# Reshaping an antibody interface with a bacterial transcriptional regulator

The target, a bacterial transcriptional regulator: MTTAPQACERLLRPADVMRLLGIKKTKLYSCIKSGRIPEPQRLTSRSVCWPESSIKAIVEDIKTGQLVL

The starting antibody Fv: VH: QVQLQQSGPGLVKPSQTLSLTCGISGDSISDTSAAWNWLRQSPSRGLEWLGRTFYHSKWQNDYAVSMKSRITINPDTSRNQFSLQLNSVTPEDTAVYYCARIRFILDENSPPLQVVWGRGTLVTVSS VL: QSVLTQPPSASGTPGQRVTISCSGSSSNIRIHNVNWYQQVPGKPPKLLIYYNNQRPSGVSDRFSGSKSGTSASLAISGLQSEDEADYYCEATVASTGDTVFGGGTKLTVL

The predicted pose of the binder on its target:
């Protein structure tokens, strides 16, 4: 049985997501609006984020050709 | 406050086109913070999202995969309304049809999610 | 069959706590947020919970939501007769961007 704690879920800021996907803010918003990227969760009153696992799943779908941004 | 007014015939014959219109008051259809959706509800299939239109750099349309071959949603900026056309209807398309305004959440400046529904229009597909 | 699976019915007595499940998959609930709608007969659905656990203005704190893995749950505490309604979960399918709903749960207050 795996007893090691799952590594803490890394939270990615908009800049991190844009860098990882190679897109700018206009495209990020377009993708959020189309459902290709999930809407962010509020992290603080002044910030939003995504779980890294969600963004990694998107990257995998792009790599397999199942998703085009 | 935003309100949606639906109109269109309540009876459509099989194989014809179902056409509905949703008028908008209290907001502009060109409001980039929102999407303009059509949904329907029937006892056999429950709630179904059909598609939407929204403006982001240009007019965008998203249609449910199951509906893509038969559906068109058009914005009408001059009348501040949007329409649904569903081609080749069968009795399985009998449902209450709703339009809805759903705001996007994009960043830290986005307000809480709001969903405004029209009252619904029963459309019966029958000979 | 719905992409999101809900029990077709649930029941409870006044004052009790009821939960309604919503089962999805890695293609939707794992990646995307879950919304919940309440529908009283003859009326359009009303947003009850958004983004897994957020309450819109005007929704009682007796309603709460949660998400874990590929599943979500709506909980109603202090059950009241007014809570008798249909409840739907909703999420986005990641690969297509489609909005999908659960089949709905009819809640009866005994």
């Amino acid at each position: 049985m795996t007893t090691a704690p799952q590594a803490c879920e890394r939270l990615l800021r908009p800049a991190d997501v844009m860098r990882l996907l190679g897109i700018k803010k206009t495209k990020l918003y377009s993708c959020i609006k189309s459902g290709r990227i999930p809407e962010p969760q509020r992290l603080t009153s002044r910030s939003v984020c995504w779980p890294e696992s969600s963004i990694k799943a998107i990257v995998e779908d792009i790599k397999t050709g199942q998703l085009v941004l | 406050q935003v309100q949606l007014q639906q109109s269109g015939p309540g009876l459509v014959k099989p194989s014809q086109t179902l056409s509905l219109t949703c008028g908008i008051s209290g907001d502009s259809i060109s409001d980039t913070s929102a999407a303009w959706n059509w949904l329907r509800q029937s006892p056999s299939r429950g709630l179904e999202w059909l598609g939407r239109t929204f403006y982001h750099s240009k007019w965008q349309n998203d249609y449910a995969v199951s509906m893509k071959s038969r559906i068109t949603i058009n914005p009408d900026t001059s009348r501040n309304q949007f329409s649904l056309q569903l081609n080749s209807v069968t009795p399985e398309d009998t449902a209450v049809y709703y339009c809805a305004r759903i705001r996007f959440i994009l960043d830290e400046n986005s307000p809480p999610l709001q969903v405004v529904w029209g009252r619904g229009t029963l459309v019966t597909v029958s000979s | 069959q719905s992409v999101l699976t809900q029990p077709p019915s649930a029941s409870g007595t006044p004052g009790q706590r009821v939960t309604i499940s919503c089962s999805g998959s890695s293609s939707n609930i794992r990646i995307h947020n879950v919304n919940w709608y309440q529908q009283v007969p003859g009326k359009p659905p009303k947003l009850l919970i958004y983004y897994n656990n957020q309450r819109p203005s005007g929704v009682s704190d007796r309603f709460s939501g949660s998400k874990s893995g590929t599943s979500a749950s709506l909980a109603i505490s202090g059950l009241q007769s007014e809570d008798e309604a249909d409840y739907y979960c909703e999420a986005t399918v990641a690969s297509t961007g489609d909005t999908v709903f659960g089949g709905g749960t009819k809640l009866t207050v005994l």

## The site

The antibody began astride a target helix bearing Y29, S30, I32 and K33, the loop from G35 to E39, and a stretch containing R42, R46 and S47. Its heavy chain (HC) surrounded K33 and extended CDR-H3 toward R42, while its light chain (LC) met the loop and reached A57.

All structures and outcomes here were computed, and none was tested in the laboratory. Numbering runs sequentially along each chain, not by an antibody scheme, and residues without HC or LC belong to the target. Each step was compared with the reference, the best design up to that point.

## The K33 helix and the G35 to E39 loop

Step 1 combined HC S57→G, LC Y51→R and LC G97→R. Judged against the reference, these conferred greatly diminished predicted binding. LC Y51 had rested against E39 and hydrogen-bonded to it, LC G97 had grazed S34, and HC S57 had no lasting contact. Arginine might seem a natural partner for E39, but the variant could not be placed reliably, leaving the cause open.

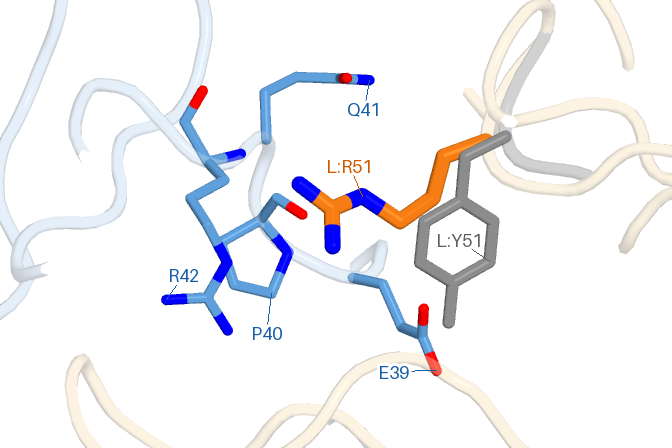
LC Y51→R near E39, P40, Q41 and R42, with the old side chain gray, the new one orange and target residues blue. Throughout, dashed lines are the polar contacts of just the one model drawn; the text counts only contacts that most of the models share.

Step 2 examined HC F104→L with LC H32→F, and the predicted result was a loss of binding relative to the reference. HC F104 had leaned on K33, while LC H32 had covered G35 and P38 and hydrogen-bonded to the G35 backbone. Phenylalanine cannot make that bond, but the variant's position was too uncertain to show what mattered.

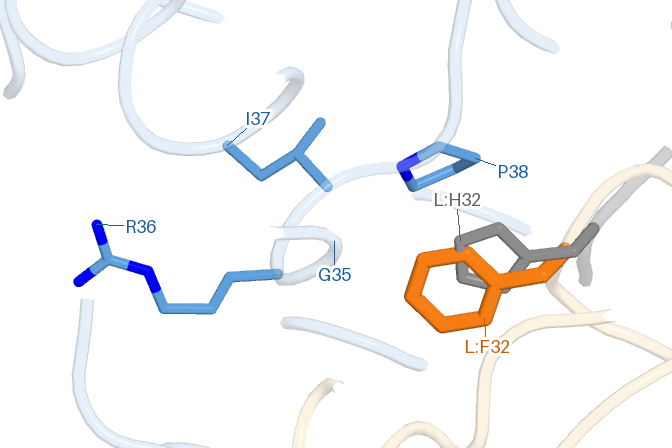
LC H32→F beside G35, R36, I37 and P38.

In step 3, HC I105→G, HC E108→Y and LC H32→Y, when compared with the reference, produced tighter predicted binding. LC Y32 kept the G35 bond and spread onto I37 as well as P38, suggesting that a larger ring suited this loop. HC G105 gave up its hold on E39, and HC Y108 retained only R46, but HC R52 gained contact with S34. The credit could not be divided, and all three replacements were carried forward.

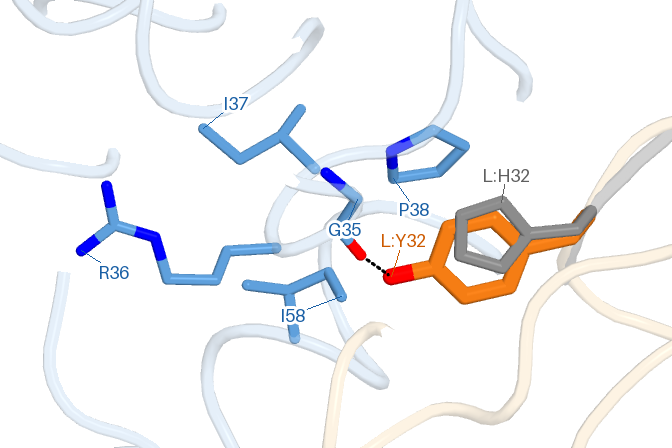
LC H32→Y beside G35, R36, I37, P38 and I58.

Step 4 introduced HC R52→H, LC N33→S and LC Y51→N. As a variant of the reference, this was predicted to be a much weaker binder. HC R52 had bonded to the S34 backbone, LC N33 to Q41 and the E39 backbone, and LC Y51 had lain against E39. The shorter side chains may have fallen short of these partners, though no dependable structure emerged.

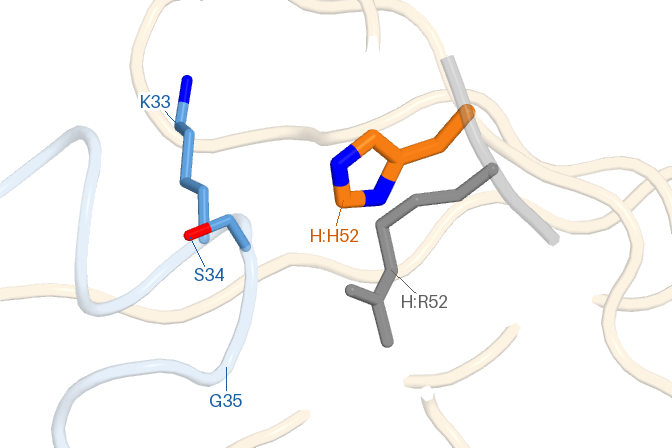
HC R52→H near K33, S34 and G35.

Step 5 paired HC T32→P with LC G97→E, which, judged against the reference, sharply diminished predicted binding. HC T32 had bonded to K33 through its backbone, and LC G97 had skimmed S34 and G35. Proline restricts a backbone, and glutamate needs room that glycine does not. Either could have disturbed the fit, but the complex was too uncertain to tell.

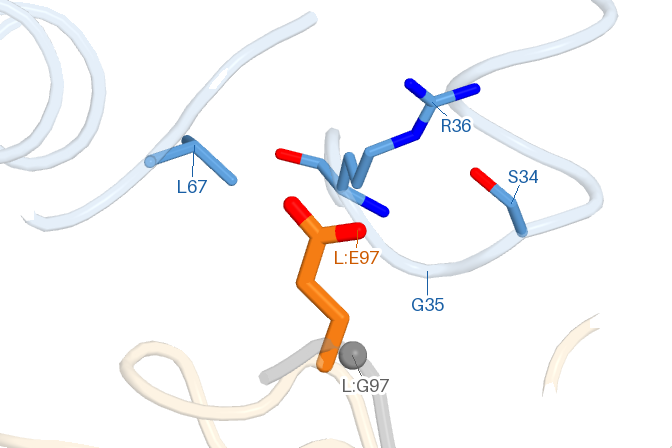
LC G97→E, laid onto the earlier design's pose, near S34, G35, R36 and L67.

## The helical faces and the R42 strand

Step 6 examined HC H56→Q with LC A94→R, and the result was a large predicted gain in binding over the reference. LC A94 had only brushed D61. Arginine there formed a salt bridge with D61, lay against it and A57, and hydrogen-bonded to the A57 backbone. HC Q56 kept the histidine's bond to K33 and nestled against that residue, while leaving T26. Nearby, LC S95 reached Q66. The new charge pair was a plausible source of the gain, though it was not isolated. Both replacements entered the reference.

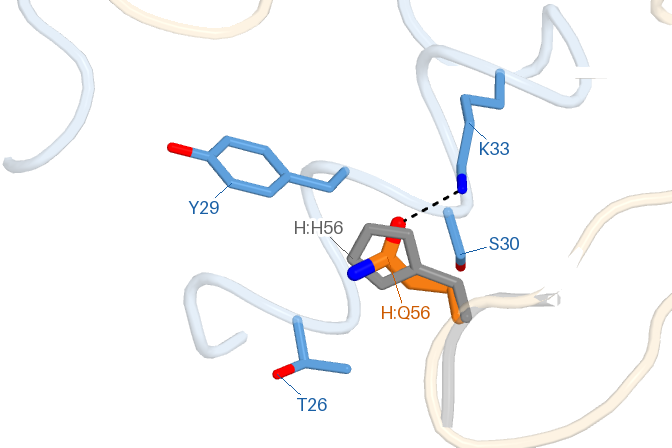
HC H56→Q among T26, Y29, S30 and K33.

In step 7, HC R52→S, HC S57→Y and HC Y108→E produced looser predicted binding than the reference. HC S52 lost the arginine's grip on S34, and HC Y57, like the serine, only grazed T26. HC E108 formed a salt bridge with R46 but lacked the S47 contact and backbone bond to R42 that the tyrosine had by then acquired. The added charge pair apparently did not offset the losses.

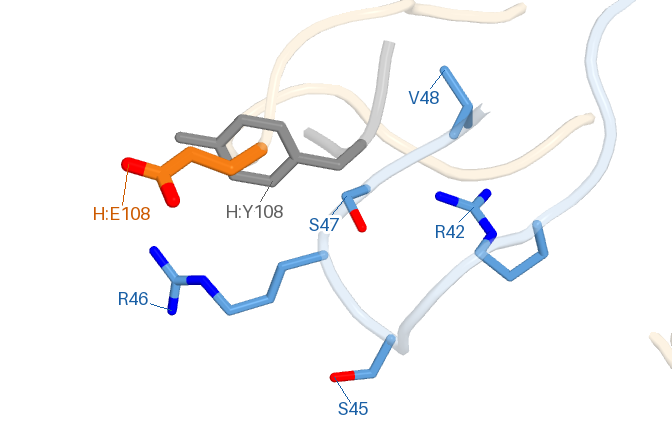
HC Y108→E beside R42, S45, R46, S47 and V48.

The variant of step 8, HC F54→L with HC F104→H, was predicted to bind about as well as the reference. HC L54 stayed against K33 and S34 but let go of S30. HC H104 still met K33 and traded the phenylalanine's close contact with E39 for a hydrogen bond. Both positions seemed to allow some latitude, unless their effects cancelled. The reference was kept.

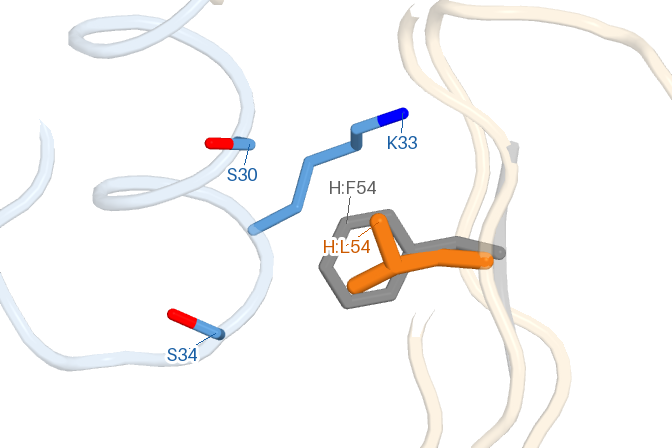
HC F54→L beside S30, K33 and S34.

Step 9 brought HC Q56→R, HC L106→I and LC T92→I. Judged against the reference, they conferred greatly diminished predicted binding. HC Q56 had bonded to K33, HC L106 had fitted against Y29 and I32, and LC T92 had covered G35. An arginine beside K33 could be repelled, and isoleucine branches closer to the backbone than leucine, but without a reliable structure these remained guesses.

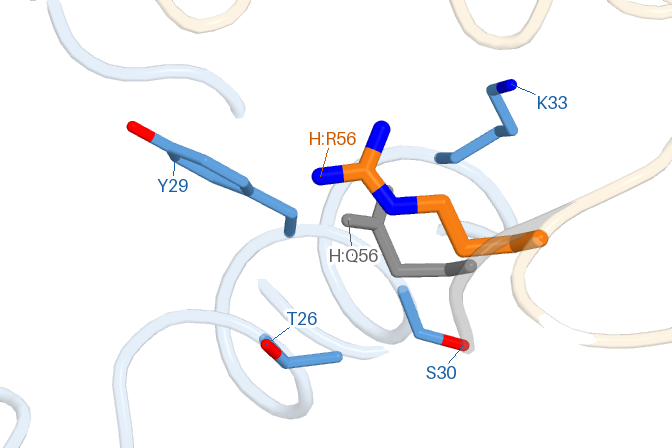
HC Q56→R near T26, Y29, S30 and K33.

Step 10 examined HC D31→N with LC Y32→F, and predicted binding was roughly at parity with the reference, which was retained. Neither residue at HC position 31 engaged the target consistently. LC F32 lost the G35 hydrogen bond but still covered G35 and P38. The ring therefore seemed more important than the hydroxyl, and the missing bond became a less likely explanation for step 2.

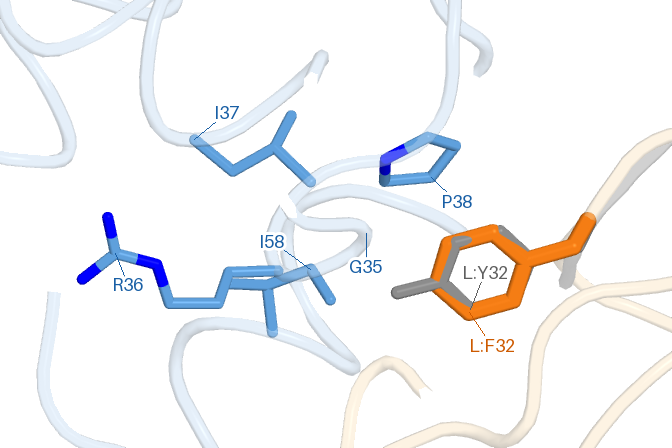
LC Y32→F beside G35, R36, I37, P38 and I58.

In step 11, HC Q56→D, HC Y108→D and LC Y32→L, compared with the reference, produced looser predicted binding. HC D56 bonded to S30 and formed a salt bridge with K33, but left Y29. HC D108 added a salt bridge with R13 and a bond to the V48 backbone. LC L32, however, abandoned G35 and P38 and merely brushed S54 and A57. Since phenylalanine had been tolerated there, losing the ring may have outweighed the new charge pairs.

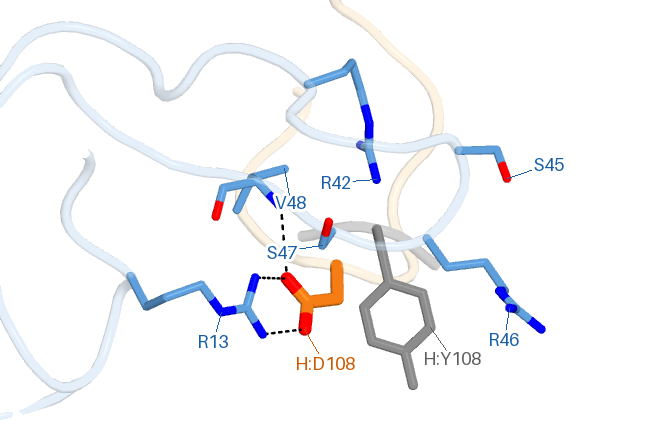
HC Y108→D among R13, R42, S45, R46, S47 and V48.

## Across the interface from D61 to T26

The variant of step 12, carrying LC T92→N, LC R94→Y and LC S95→R, was predicted to be a weaker binder than the reference. LC Y94 lay against I58, D61 and L67 and hydrogen-bonded to D61, while LC R95 took over the salt bridge and bonded to Q66. Yet both LC Y94 and LC I31 were off A57, and LC N92 hardly reached G35. A positive charge near D61 was apparently not sufficient.

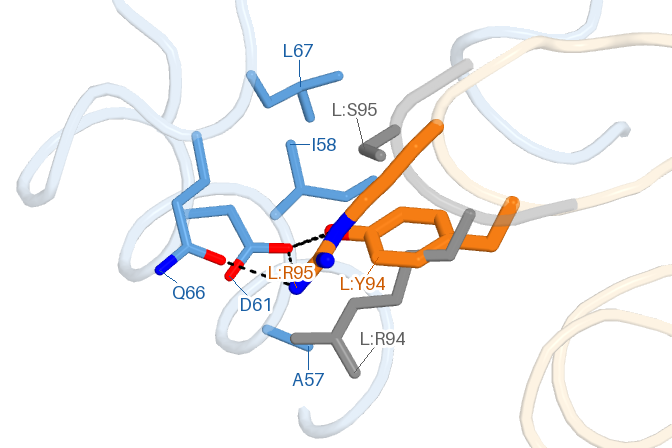
LC R94→Y and LC S95→R near A57, I58, D61, Q66 and L67.

Step 13 combined HC Y55→W, HC S57→F and LC T92→G, which diminished predicted binding when judged against the reference. HC W55 preserved the backbone bond to K33, and HC F57 still only skimmed T26, so the larger rings added no evident grip. LC G92 lost the threonine's contact with G35. Elsewhere, HC R52 gained contacts with K33, but HC F104 left E39 and HC Y108 lost its bond to R42.

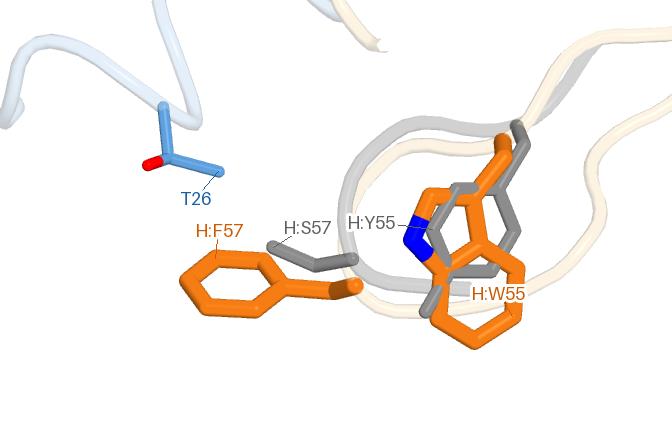
HC Y55→W and HC S57→F, with T26 drawn.

Step 14 examined LC Y51→W with LC R94→D, and the result was a large predicted loss of binding relative to the reference. The original residues had held E39 and D61, respectively. Aspartate would face a like charge at D61, and tryptophan lacks the hydroxyl that presumably bonded to E39. These were inferences only, since the variant found no trustworthy placement.

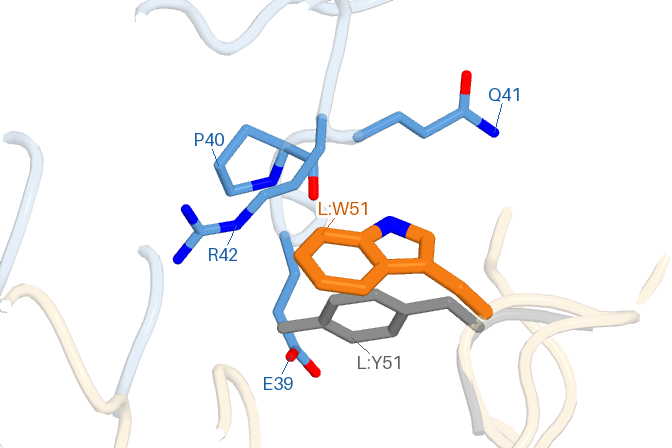
LC Y51→W, laid onto the earlier design's pose, near E39, P40, Q41 and R42.

In step 15, HC Y108→E, LC Y32→F and LC R94→A produced looser predicted binding than the reference. HC E108 matched the tyrosine's contacts, and LC F32 covered the loop without bonding to G35. LC A94 lost the salt bridge and the A57 bond, only grazing D61 and L67, while LC S95 left Q66 and LC Y51 lost its bond to E39. Given step 10, removal of the arginine was the likeliest cause.

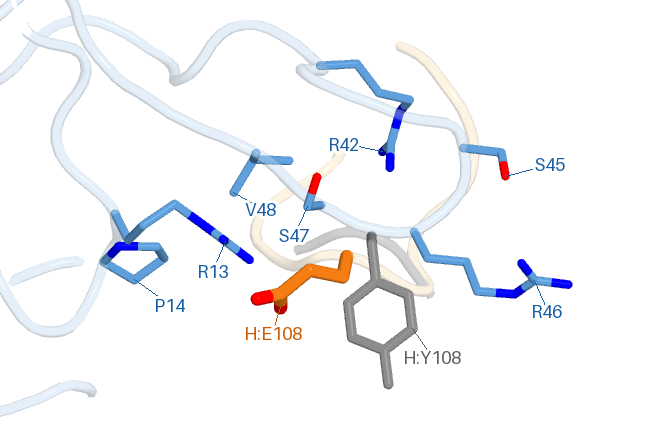
HC Y108→E near R13, P14, R42, S45, R46, S47 and V48.

## CDR-H3 along Y29, E39 and R42

The variant of step 16, with HC A34→V, HC Y108→E and HC L113→Y, was predicted to be a stronger binder than the reference. HC Y113 settled against E39, which leucine had only brushed. HC V34 stayed marginal to K33, and HC E108 kept the tyrosine's contacts. HC G105 gained a backbone bond to E39, HC D107 closed against Y29, and LC I31 against P38. Fuller coverage of E39 may have helped, though no replacement was isolated. All three were carried forward.

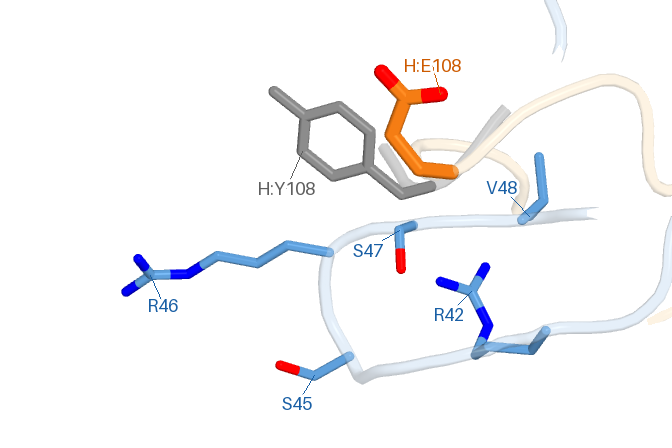
HC Y108→E beside R42, S45, R46, S47 and V48.

Step 17 introduced HC F104→D, HC G105→D and HC L106→M. Judged against the reference, these conferred greatly diminished predicted binding. HC D104 left K33 and scarcely met E39, while HC D105 lost the backbone bond to E39 and only grazed R42. HC M106 kept Y29 and I32 and added P40, but HC E108 lost its R42 bond. Repulsion between the aspartates and E39 may have displaced CDR-H3.

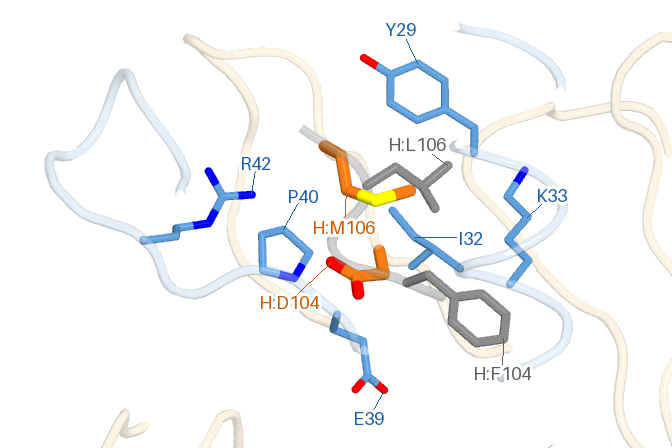
HC L106→M and HC F104→D near Y29, I32, K33, E39, P40 and R42.

## The assembled interface

The best design came from step 16, with a confidently modelled interface and far stronger predicted binding than the start. It carried HC A34→V, HC H56→Q, HC I105→G, HC L113→Y, LC H32→Y and LC A94→R, while HC position 108 had returned to glutamate.

Its sequences were: VH: QVQLQQSGPGLVKPSQTLSLTCGISGDSISDTSVAWNWLRQSPSRGLEWLGRTFYQSKWQNDYAVSMKSRITINPDTSRNQFSLQLNSVTPEDTAVYYCARIRFGLDENSPPYQVVWGRGTLVTVSS VL: QSVLTQPPSASGTPGQRVTISCSGSSSNIRIYNVNWYQQVPGKPPKLLIYYNNQRPSGVSDRFSGSKSGTSASLAISGLQSEDEADYYCEATVRSTGDTVFGGGTKLTVL

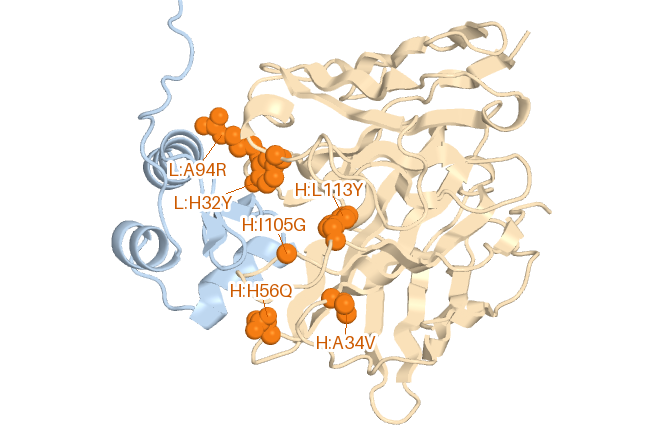
The final complex, with the target pale blue, the binder pale orange and side chains that differ from the start as orange spheres.

## What this target wants

The predictions favored surrounding K33 and S34 with HC R52, a neutral hydrogen-bonding side chain at HC 56, and bulky, uncharged residues at HC 54 and 104, while HC L106 supplied a nonpolar partner for Y29 and I32. They favored an aromatic ring at LC 32 over G35 and P38, and threonine at LC 92 beside G35. E39 was best served by tyrosines at LC 51 and HC 113 and the backbone of HC G105. Arginine at LC 94 suited D61 and A57 together. HC 108 accepted glutamate or tyrosine, probably because its bond to R42 used the backbone.

The predictions disfavored acidic residues at HC 104 and 105, shortening HC R52, replacing LC Y51, LC T92 or LC R94, and giving LC G97 a large charged side chain. Because replacements came in groups, these cautions remained provisional. Added salt bridges did not improve predicted binding when close contacts were surrendered elsewhere.